# Reshaping an antibody interface with Clostridium YocH

The starting design is an antibody Fv modelled against a loop-rich face of YocH, a cell wall-binding protein from Clostridium. Every structure and binding outcome here is computed, and nothing has been measured.

Target, possibly a single domain: MVSTAYTGDTITYTGTTPVRDPNGISTIAVDPSIIPLGSKVYIPGYGMAIAADTGGAIKGNKIDLFLNSENDCINWGVQTVSLYIIAYPGEW

Starting Fv: VH: QVQLQESGPGLVKPSQTLSLTCSFSGFSLNTFLVVVGWIRQPSGKGLEWLAHISWDDLKHYNPSLKSRLTISKDTSKNQVSLKITSVTAADTAVYFCARLGLLGQPNDDWGQGTLVTVSS VL: DIQMTQSTSSLSASVGDRVTITCRASQDILKFLSWYQQKPGKAVKLLIYYTSRLHSGVPSRFSGSGSGTDYTLTISSLQQEDFATYFCLQNLRPPYTFGQGTKLEIK

Folding the sequences together gives this model.
Amino acid sequence: MVSTAYTGDTITYTGTTPVRDPNGISTIAVDPSIIPLGSKVYIPGYGMAIAADTGGAIKGNKIDLFLNSENDCINWGVQTVSLYIIAYPGEW
Amino acid sequence: QVQLQESGPGLVKPSQTLSLTCSFSGFSLNTFLVVVGWIRQPSGKGLEWLAHISWDDLKHYNPSLKSRLTISKDTSKNQVSLKITSVTAADTAVYFCARLGLLGQPNDDWGQGTLVTVSS
Amino acid sequence: DIQMTQSTSSLSASVGDRVTITCRASQDILKFLSWYQQKPGKAVKLLIYYTSRLHSGVPSRFSGSGSGTDYTLTISSLQQEDFATYFCLQNLRPPYTFGQGTKLEIK
């Protein structure tokens, strides 16, 4: 997966608060045709996340990671990451 | 075991504010991806989602009624409340409280409903 | 906002029949479709969530399928206790919206 980062949003596409929690479950934006919304995932270097968001530029093997500040997003930049689907929607 | 019980006034006069309380047990509103909300059904008609409040403290309102609706919670009492201002006969319905799961979560339980009639 | 349509408002069937109820969304709801059963004097019950997942305690004669905008609930062999009104709900994103309901009546 090619990853970018975003911040500043107050609500996700699915109507939840975007969250960055390195010790819990963070929010990511996905292409729903690749990663179903409601999936729980693990991303080495980022942590556990839920696919709760989407965006027009987030298609195919691209994901967008929610972070707490613009500086954090700049420091992340564009990175290729591994993503492991821990559970699909309704499995957890 | 999960239970939800609606409490309301039964009869409300036009232009007044309708106040509803949901008292629940068997779950916490702080459960990840869980909401508690209100759905209504006029006699012989379909279900209409009105509002919910979530574990992350977000509130969502049906936009067709948004300016008239206020949802709130009291976590210490396991209660969620709804107010509807400036009621008319169109607000006559059975009002249900429900727990709903988001993003494919299986949590779903409804109260029995309470009838509210708006009449002069 | 996402509109949900159940084109059939009532349906007559006999015990033992296979029954299919349909629900259409005005846009792709990404399988966030639930089916509910309502009987007079009873709490509304979830049957199916996320298109096809059976809620706890729901008999296996109930099943759901669909994707995109088109979804179905199937009862494989109708029982006497299944006569009720069935609603679909989209819960992809607020405002959540219900179909208008399909009343299943005994022939």
């Amino acid at each position: 997966m090619v990853s970018t980062a975003y911040t500043g949003d107050t609500i996700t596409y699915t109507g939840t608060t975007p969250v960055r929690d390195p010790n819990g479950i963070s929010t990511i934006a996905v292409d729903p045709s690749i990663i179903p919304l409601g999936s729980k995932v693990y991303i080495p270097g980022y942590g556990m996340a839920i696919a709760a968001d989407t965006g027009g530029a987030i298609k195919g093997n691209k994901i967008d990671l929610f972070l707490n500040s613009e500086n954090d997003c700049i420091n992340w930049g564009v990175q290729t990451v591994s993503l492991y689907i821990i559970a699909y929607p309704g499995e957890w | 075991q999960v239970q939800l019980q609606e409490s309301g006034p039964g009869l409300v006069k036009p232009s007044q504010t309708l106040s509803l309380t949901c008292s629940f047990s068997g779950f916490s509103l702080n459960t990840f991806l869980v909401v508690v909300g209100w759905i209504r059904q006029p006699s012989g008609k379909g279900l209409e989602w009105l509002a919910h409040i979530s574990w992350d403290d977000l509130k969502h309102y049906n936009p067709s009624l948004k300016s008239r609706l206020t949802i709130s919670k009291d976590t210490s009492k396991n209660q969620v409340s709804l107010k509807i201002t400036s009621v008319t006969a169109a607000d006559t319905a059975v009002y249900f409280c429900a727990r709903l799961g988001l993003l494919g979560q299986p949590n779903d339980d409804w109260g029995q409903g309470t009838l509210v009639t708006v009449s002069s | 906002d996402i509109q949900m349509t159940q084109s059939t408002s009532s349906l007559s069937a006999s015990v033992g029949d296979r029954v299919t109820i349909t629900c259409r969304a005005s846009q792709d709801i990404l399988k966030f479709l639930s089916w509910y059963q309502q009987k007079p004097g009873k709490a509304v019950k979830l049957l199916i969530y996320y298109t096809s997942r059976l809620h706890s305690g729901v008999p296996s004669r109930f099943s759901g399928s669909g994707s995109g905008t088109d979804y179905t609930l199937t009862i494989s062999s109708l029982q006497q206790e299944d006569f009720a009104t069935y609603f679909c709900l989209q819960n992809l994103r607020p405002p959540y919206t219900f179909g208008q309901g399909t009343k299943l009546e005994i022939k």

Binder residues are marked HC (heavy chain) or LC (light chain) and numbered sequentially along each chain. Unmarked residues belong to the target.

HC Phe32 and HC Leu33 sit on the patch around Ile50 and Trp92, while CDR-H2 follows Gly15 to Thr17. In CDR-H3, HC Leu103 nestles among Thr14, Leu37, Gly38, Ile50 and Ala52, and the next two residues hydrogen-bond to the backbone of Gly90 and Trp92. CDR-L1 covers Pro32 and Leu37, CDR-L2 meets Pro89 to Glu91, and CDR-L3 rests on Tyr13 and Thr14.

Each step modifies the parent, meaning the best design so far.

## Step 1: LC R53L

On this prediction, LC R53L would make binding much weaker. The CDR-L2 arginine hydrogen-bonds to the Pro89 backbone, lies against Gly90 and forms a salt bridge with Glu91. Leucine can make neither polar interaction, which may matter in this parent, though the variant has no reliable pose to check.

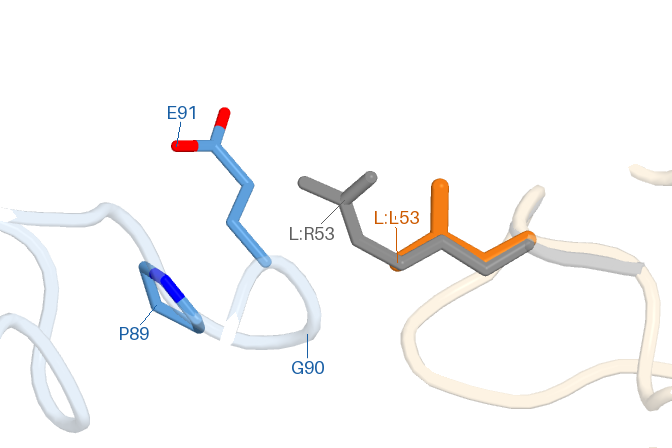
LC R53L overlaid on the parent's pose near Pro89, Gly90 and Glu91, with the old side chain gray, the new one orange and target residues blue. Throughout, dashed lines are the polar contacts of just the one model drawn; the text counts only contacts that most of the models share.

## Step 2: HC Q105R

Introducing HC Q105R sharply decreases predicted affinity. The CDR-H3 glutamine hydrogen-bonds to the Trp92 backbone. A longer, charged arginine may not fit that geometry, but its placement is too uncertain to tell.

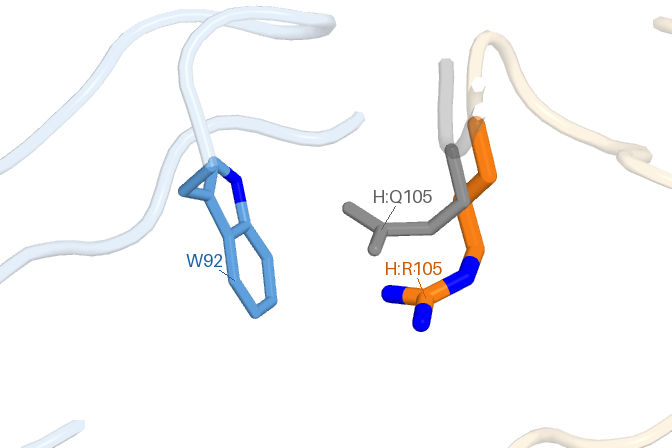
HC Q105R overlaid on the parent's pose beside Trp92.

## Step 3: LC R53N

Following LC R53N, the modelled complex is far less stable. Asparagine is polar, but lacks the reach and charge that arginine brings to Pro89 and Glu91. No dependable binding mode emerges, suggesting that polarity alone is insufficient.

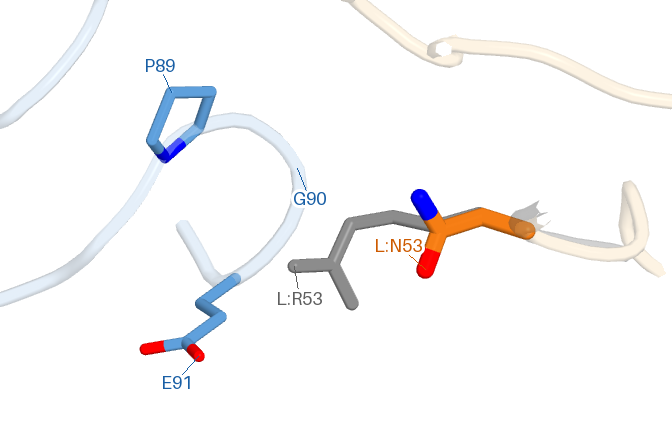
LC R53N superimposed on the parent's pose near Pro89, Gly90 and Glu91.

## Step 4: LC L92F

LC L92F is predicted to weaken binding. Leucine rests on Tyr13, and phenylalanine extends to Thr14 and Leu37 as well. LC Pro94 gains Gly15, but HC Leu103 loses Leu37 and LC Arg93 loses Thr14. The ring seems to win its contacts at its neighbours' expense.

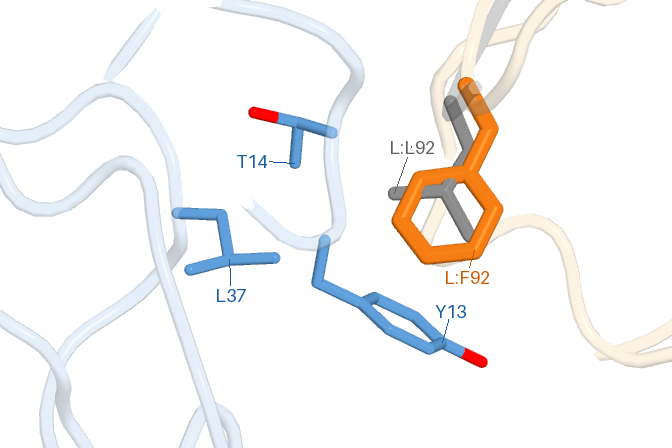
LC L92F with Tyr13, Thr14 and Leu37.

## Step 5: LC Y49Q

Introducing LC Y49Q greatly lowers computed affinity. This framework tyrosine only grazes Gly90, and the variant cannot be placed reliably, so the contacts do not explain the loss. The starting design remains the parent.

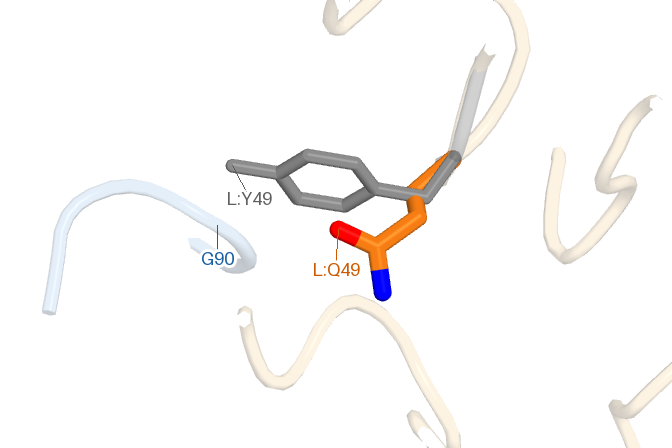
LC Y49Q overlaid on the parent's pose near Gly90.

## Step 6: HC S54L

Following HC S54L, the predicted complex is more stable. Serine has no consistent target contact, whereas leucine reaches Thr16. LC Pro94 also gains Gly15, while HC Trp55 leaves Thr16, HC Leu103 leaves Leu37, and HC Asp56 loses its bond to the Thr17 backbone. Nonpolar cover for Thr16 plausibly outweighs those losses. The substitution is carried forward.

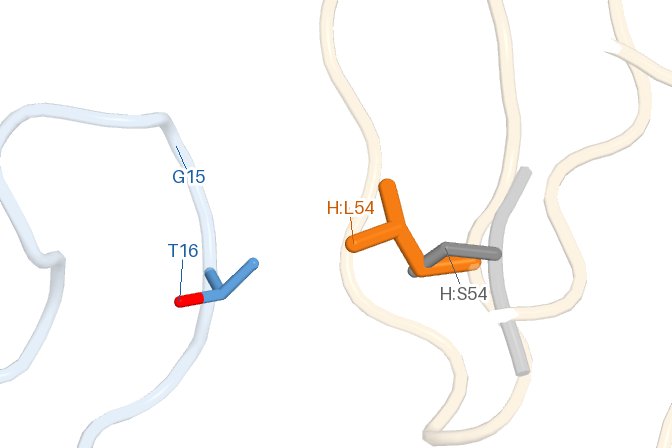
HC S54L with Gly15 and Thr16.

## Step 7: LC R53L

On the updated parent, LC R53L is again expected to make binding much weaker. It removes the same polar links to Pro89 and Glu91, and the Fv finds no convincing position. The leucine added in CDR-H2 apparently cannot compensate.

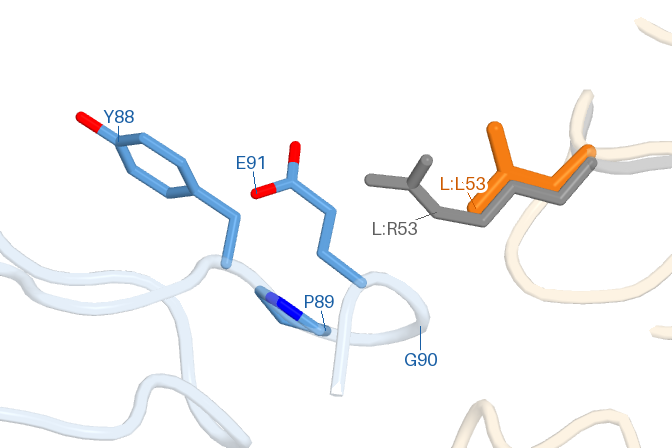
LC R53L superimposed on the parent's pose beside Tyr88, Pro89, Gly90 and Glu91.

## Step 8: HC L102Y

Introducing HC L102Y increases predicted affinity. Leucine contacts Thr16, and tyrosine keeps that contact while packing against Thr14 and hydrogen-bonding to it. Threonine offers both a methyl and a hydroxyl, so a ring with a polar tip is a plausible match.

Nearby, HC Trp55 regains Thr16, HC Asp56 loses its remaining bond to Thr17, and LC Arg93 shifts a hydrogen bond from the side chain of Tyr13 to its backbone. This variant becomes the parent.

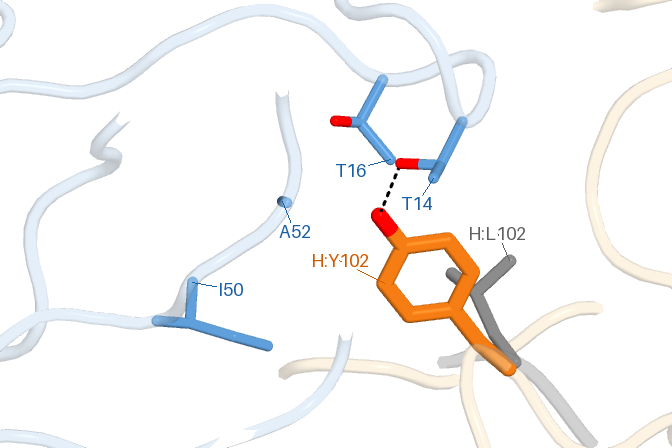
HC L102Y with Thr14, Thr16, Ile50 and Ala52.

## Step 9: HC Y102L and LC R53H

Following HC Y102L and LC R53H, the computed complex is far less stable. The reversion removes the hydroxyl that bonds to Thr14, and histidine, shorter and mostly neutral, is unlikely to keep the Glu91 salt bridge. With two changes and no trustworthy pose, the loss cannot be apportioned.

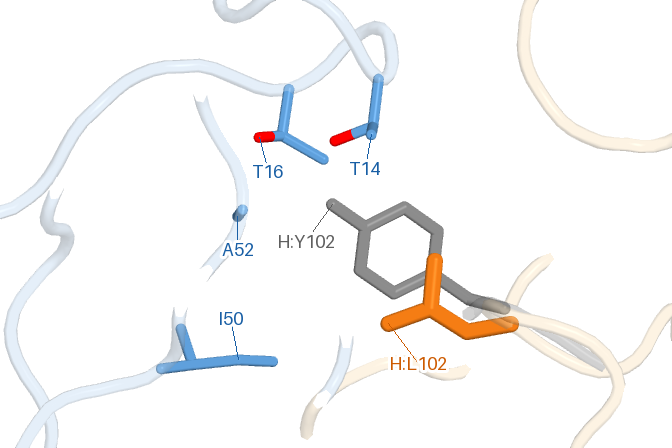
HC Y102L overlaid on the parent's pose near Thr14, Thr16, Ile50 and Ala52.

## Step 10: LC R93V

On this prediction, LC R93V would make binding weaker. Valine still touches Tyr13, but gives up arginine's hydrogen bond to that residue's backbone and its packing against Thr14. A short, branched hydrocarbon seems to do only part of the job.

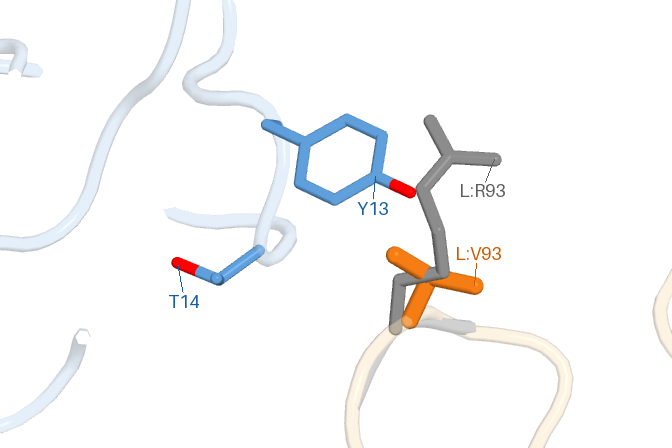
LC R93V with Tyr13 and Thr14.

## Step 11: HC W55L and HC L58S

Introducing HC W55L with HC L58S greatly decreases modelled affinity. HC Leu55 does not keep tryptophan's contact with Thr16, and HC Ser58 trades packing against Ile11 and Thr16 for a hydrogen bond to Thr17. HC Leu54 also comes off Thr16.

There are gains elsewhere: HC Phe32 meets Trp92, HC Leu103 meets Ile50, and HC Tyr102 bonds to Thr16. Stripping the nonpolar cover from Thr16 probably costs more, though neither substitution is tested alone.

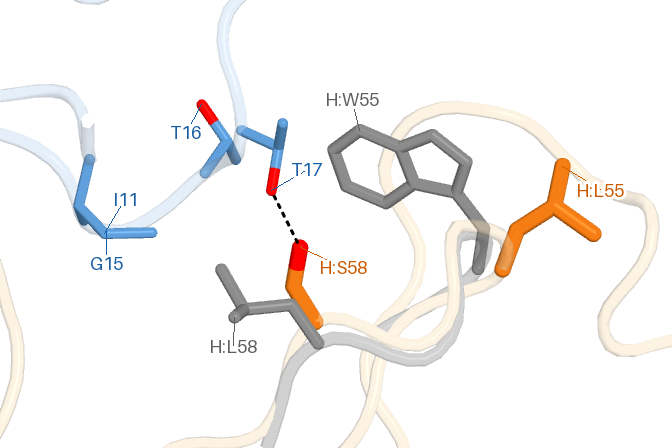
HC W55L and HC L58S with Ile11, Gly15, Thr16 and Thr17.

## Step 12: HC L58Y

Following HC L58Y, the predicted complex is less stable. Tyrosine retains leucine's contact with Ile11 but loses Thr16, which gains a hydrogen bond from HC Tyr102. Branched leucine may bridge the two target residues better than a flat ring.

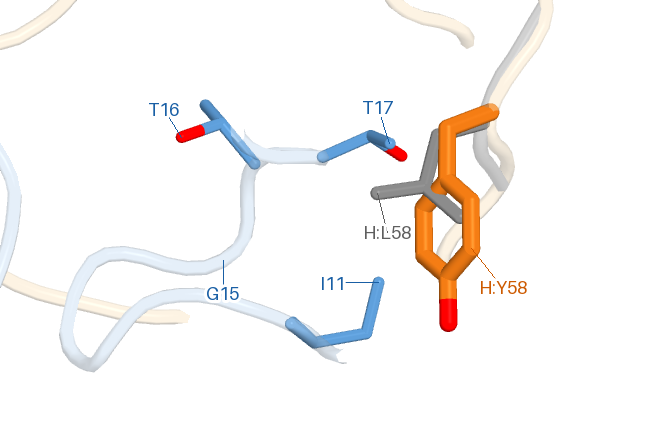
HC L58Y with Ile11, Gly15, Thr16 and Thr17.

## Step 13: LC F32Y

LC F32Y is predicted to leave binding about the same. The ring stays on Leu37 and adds a hydrogen bond to its backbone, while HC Phe32 gains Trp92 and HC Leu103 swaps Ala52 for Leu37. However, Gly90 loses both its backbone bond with HC Gly104 and its contact with LC Arg53. The changes appear to cancel, and the substitution is not kept.

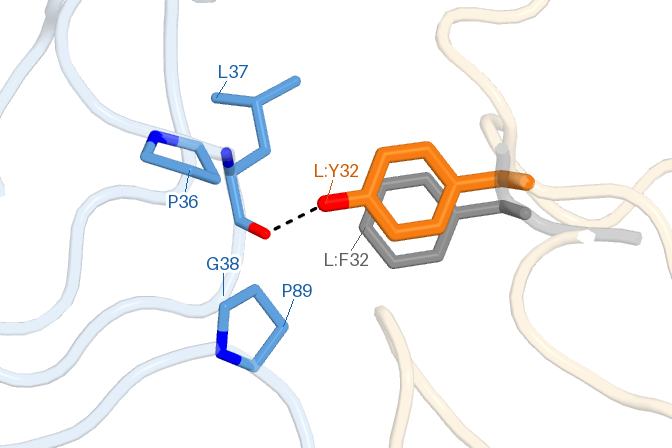
LC F32Y with Pro36, Leu37, Gly38 and Pro89.

## Step 14: HC F32Y and LC R53L

Introducing HC F32Y with LC R53L increases computed affinity. In the parent, HC Phe32 rests on Ile25, and tyrosine reaches Trp92 too. LC Leu53 only brushes Pro89 and Gly90, without arginine's hydrogen bond or salt bridge.

Better aromatic packing may help, but neither substitution is tested alone on this parent. The contacts do not explain why LC R53L is now tolerated. Compared with step 7, both HC Tyr32 and HC Tyr102 are new, and they may reduce reliance on CDR-L2. Both substitutions are carried forward.

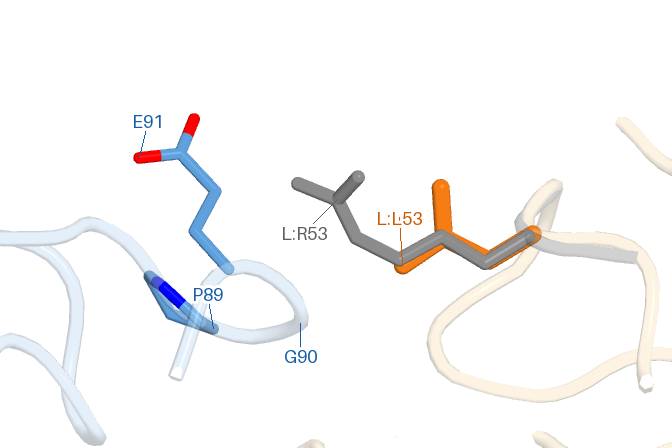
LC R53L with Pro89, Gly90 and Glu91.

## Step 15: HC Y32W and HC L58E

Following HC Y32W and HC L58E, the modelled complex is less stable. Tryptophan keeps Ile25 and Trp92 and adds Ile50. Glutamate abandons Ile11 and Thr16 to hydrogen-bond with Thr17, and HC Tyr102 picks up a bond to Thr16. Lost leucine packing would fit steps 11 and 12, but the tryptophan could also contribute.

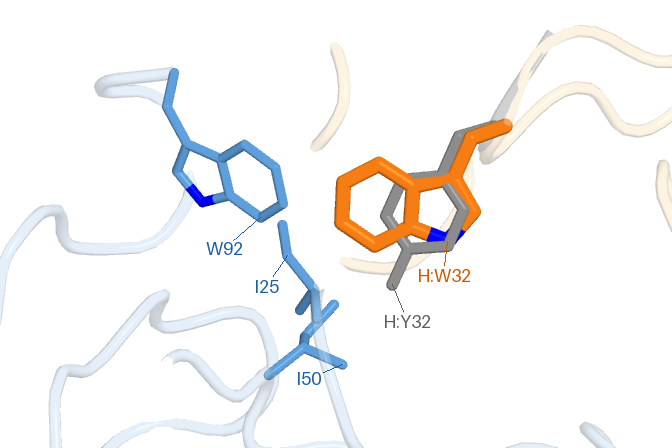
HC Y32W with Ile25, Ile50 and Trp92.

## Step 16: LC R93G

On this prediction, LC R93G would make binding much weaker. Glycine loses both the packing and the hydrogen bond at Tyr13, and hardly reaches Thr14. Valine keeps Tyr13 packing and costs less in step 10, suggesting that this contact matters. Glycine may also loosen the loop.

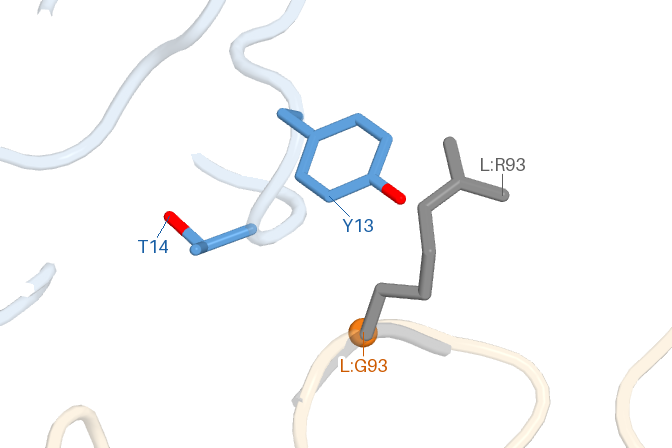
LC R93G with Tyr13 and Thr14.

## The resulting design

The best design comes from step 14 and carries HC F32Y, HC S54L, HC L102Y and LC R53L. It is predicted to bind far better than the start, with a confidently modelled interface.

Final Fv: VH: QVQLQESGPGLVKPSQTLSLTCSFSGFSLNTYLVVVGWIRQPSGKGLEWLAHILWDDLKHYNPSLKSRLTISKDTSKNQVSLKITSVTAADTAVYFCARLGYLGQPNDDWGQGTLVTVSS VL: DIQMTQSTSSLSASVGDRVTITCRASQDILKFLSWYQQKPGKAVKLLIYYTSLLHSGVPSRFSGSGSGTDYTLTISSLQQEDFATYFCLQNLRPPYTFGQGTKLEIK

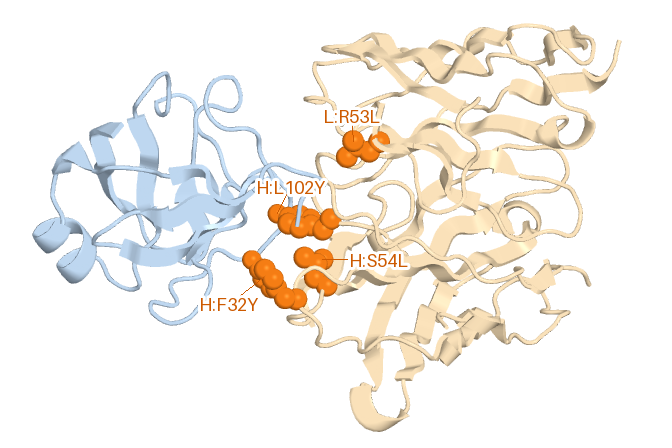
The whole final complex, with the target pale blue, the binder pale orange and side chains that differ from the start as orange spheres.

## What this target wants

The predictions favor close coverage of the loop from Ile11 to Thr16. That means nonpolar side chains around Thr16 (HC Leu54, HC Trp55 and HC Leu58), a hydrogen-bonding aromatic against Thr14 (HC Tyr102), and a long donor that packs along Tyr13 and reaches its backbone (LC Arg93).

At the target's C-terminal end, the favored design keeps the bonds from HC Gly104 and HC Gln105 to the target backbone, with the aromatic HC Tyr32 spanning Ile25 and Trp92.

The predictions argue against trading HC Leu58 packing for a polar contact, shrinking LC Arg93, putting phenylalanine in place of LC Leu92, or making HC Q105R or LC Y49Q. Replacing LC Arg53 is risky too: it is tolerated here only as leucine, alongside both HC Tyr32 and HC Tyr102.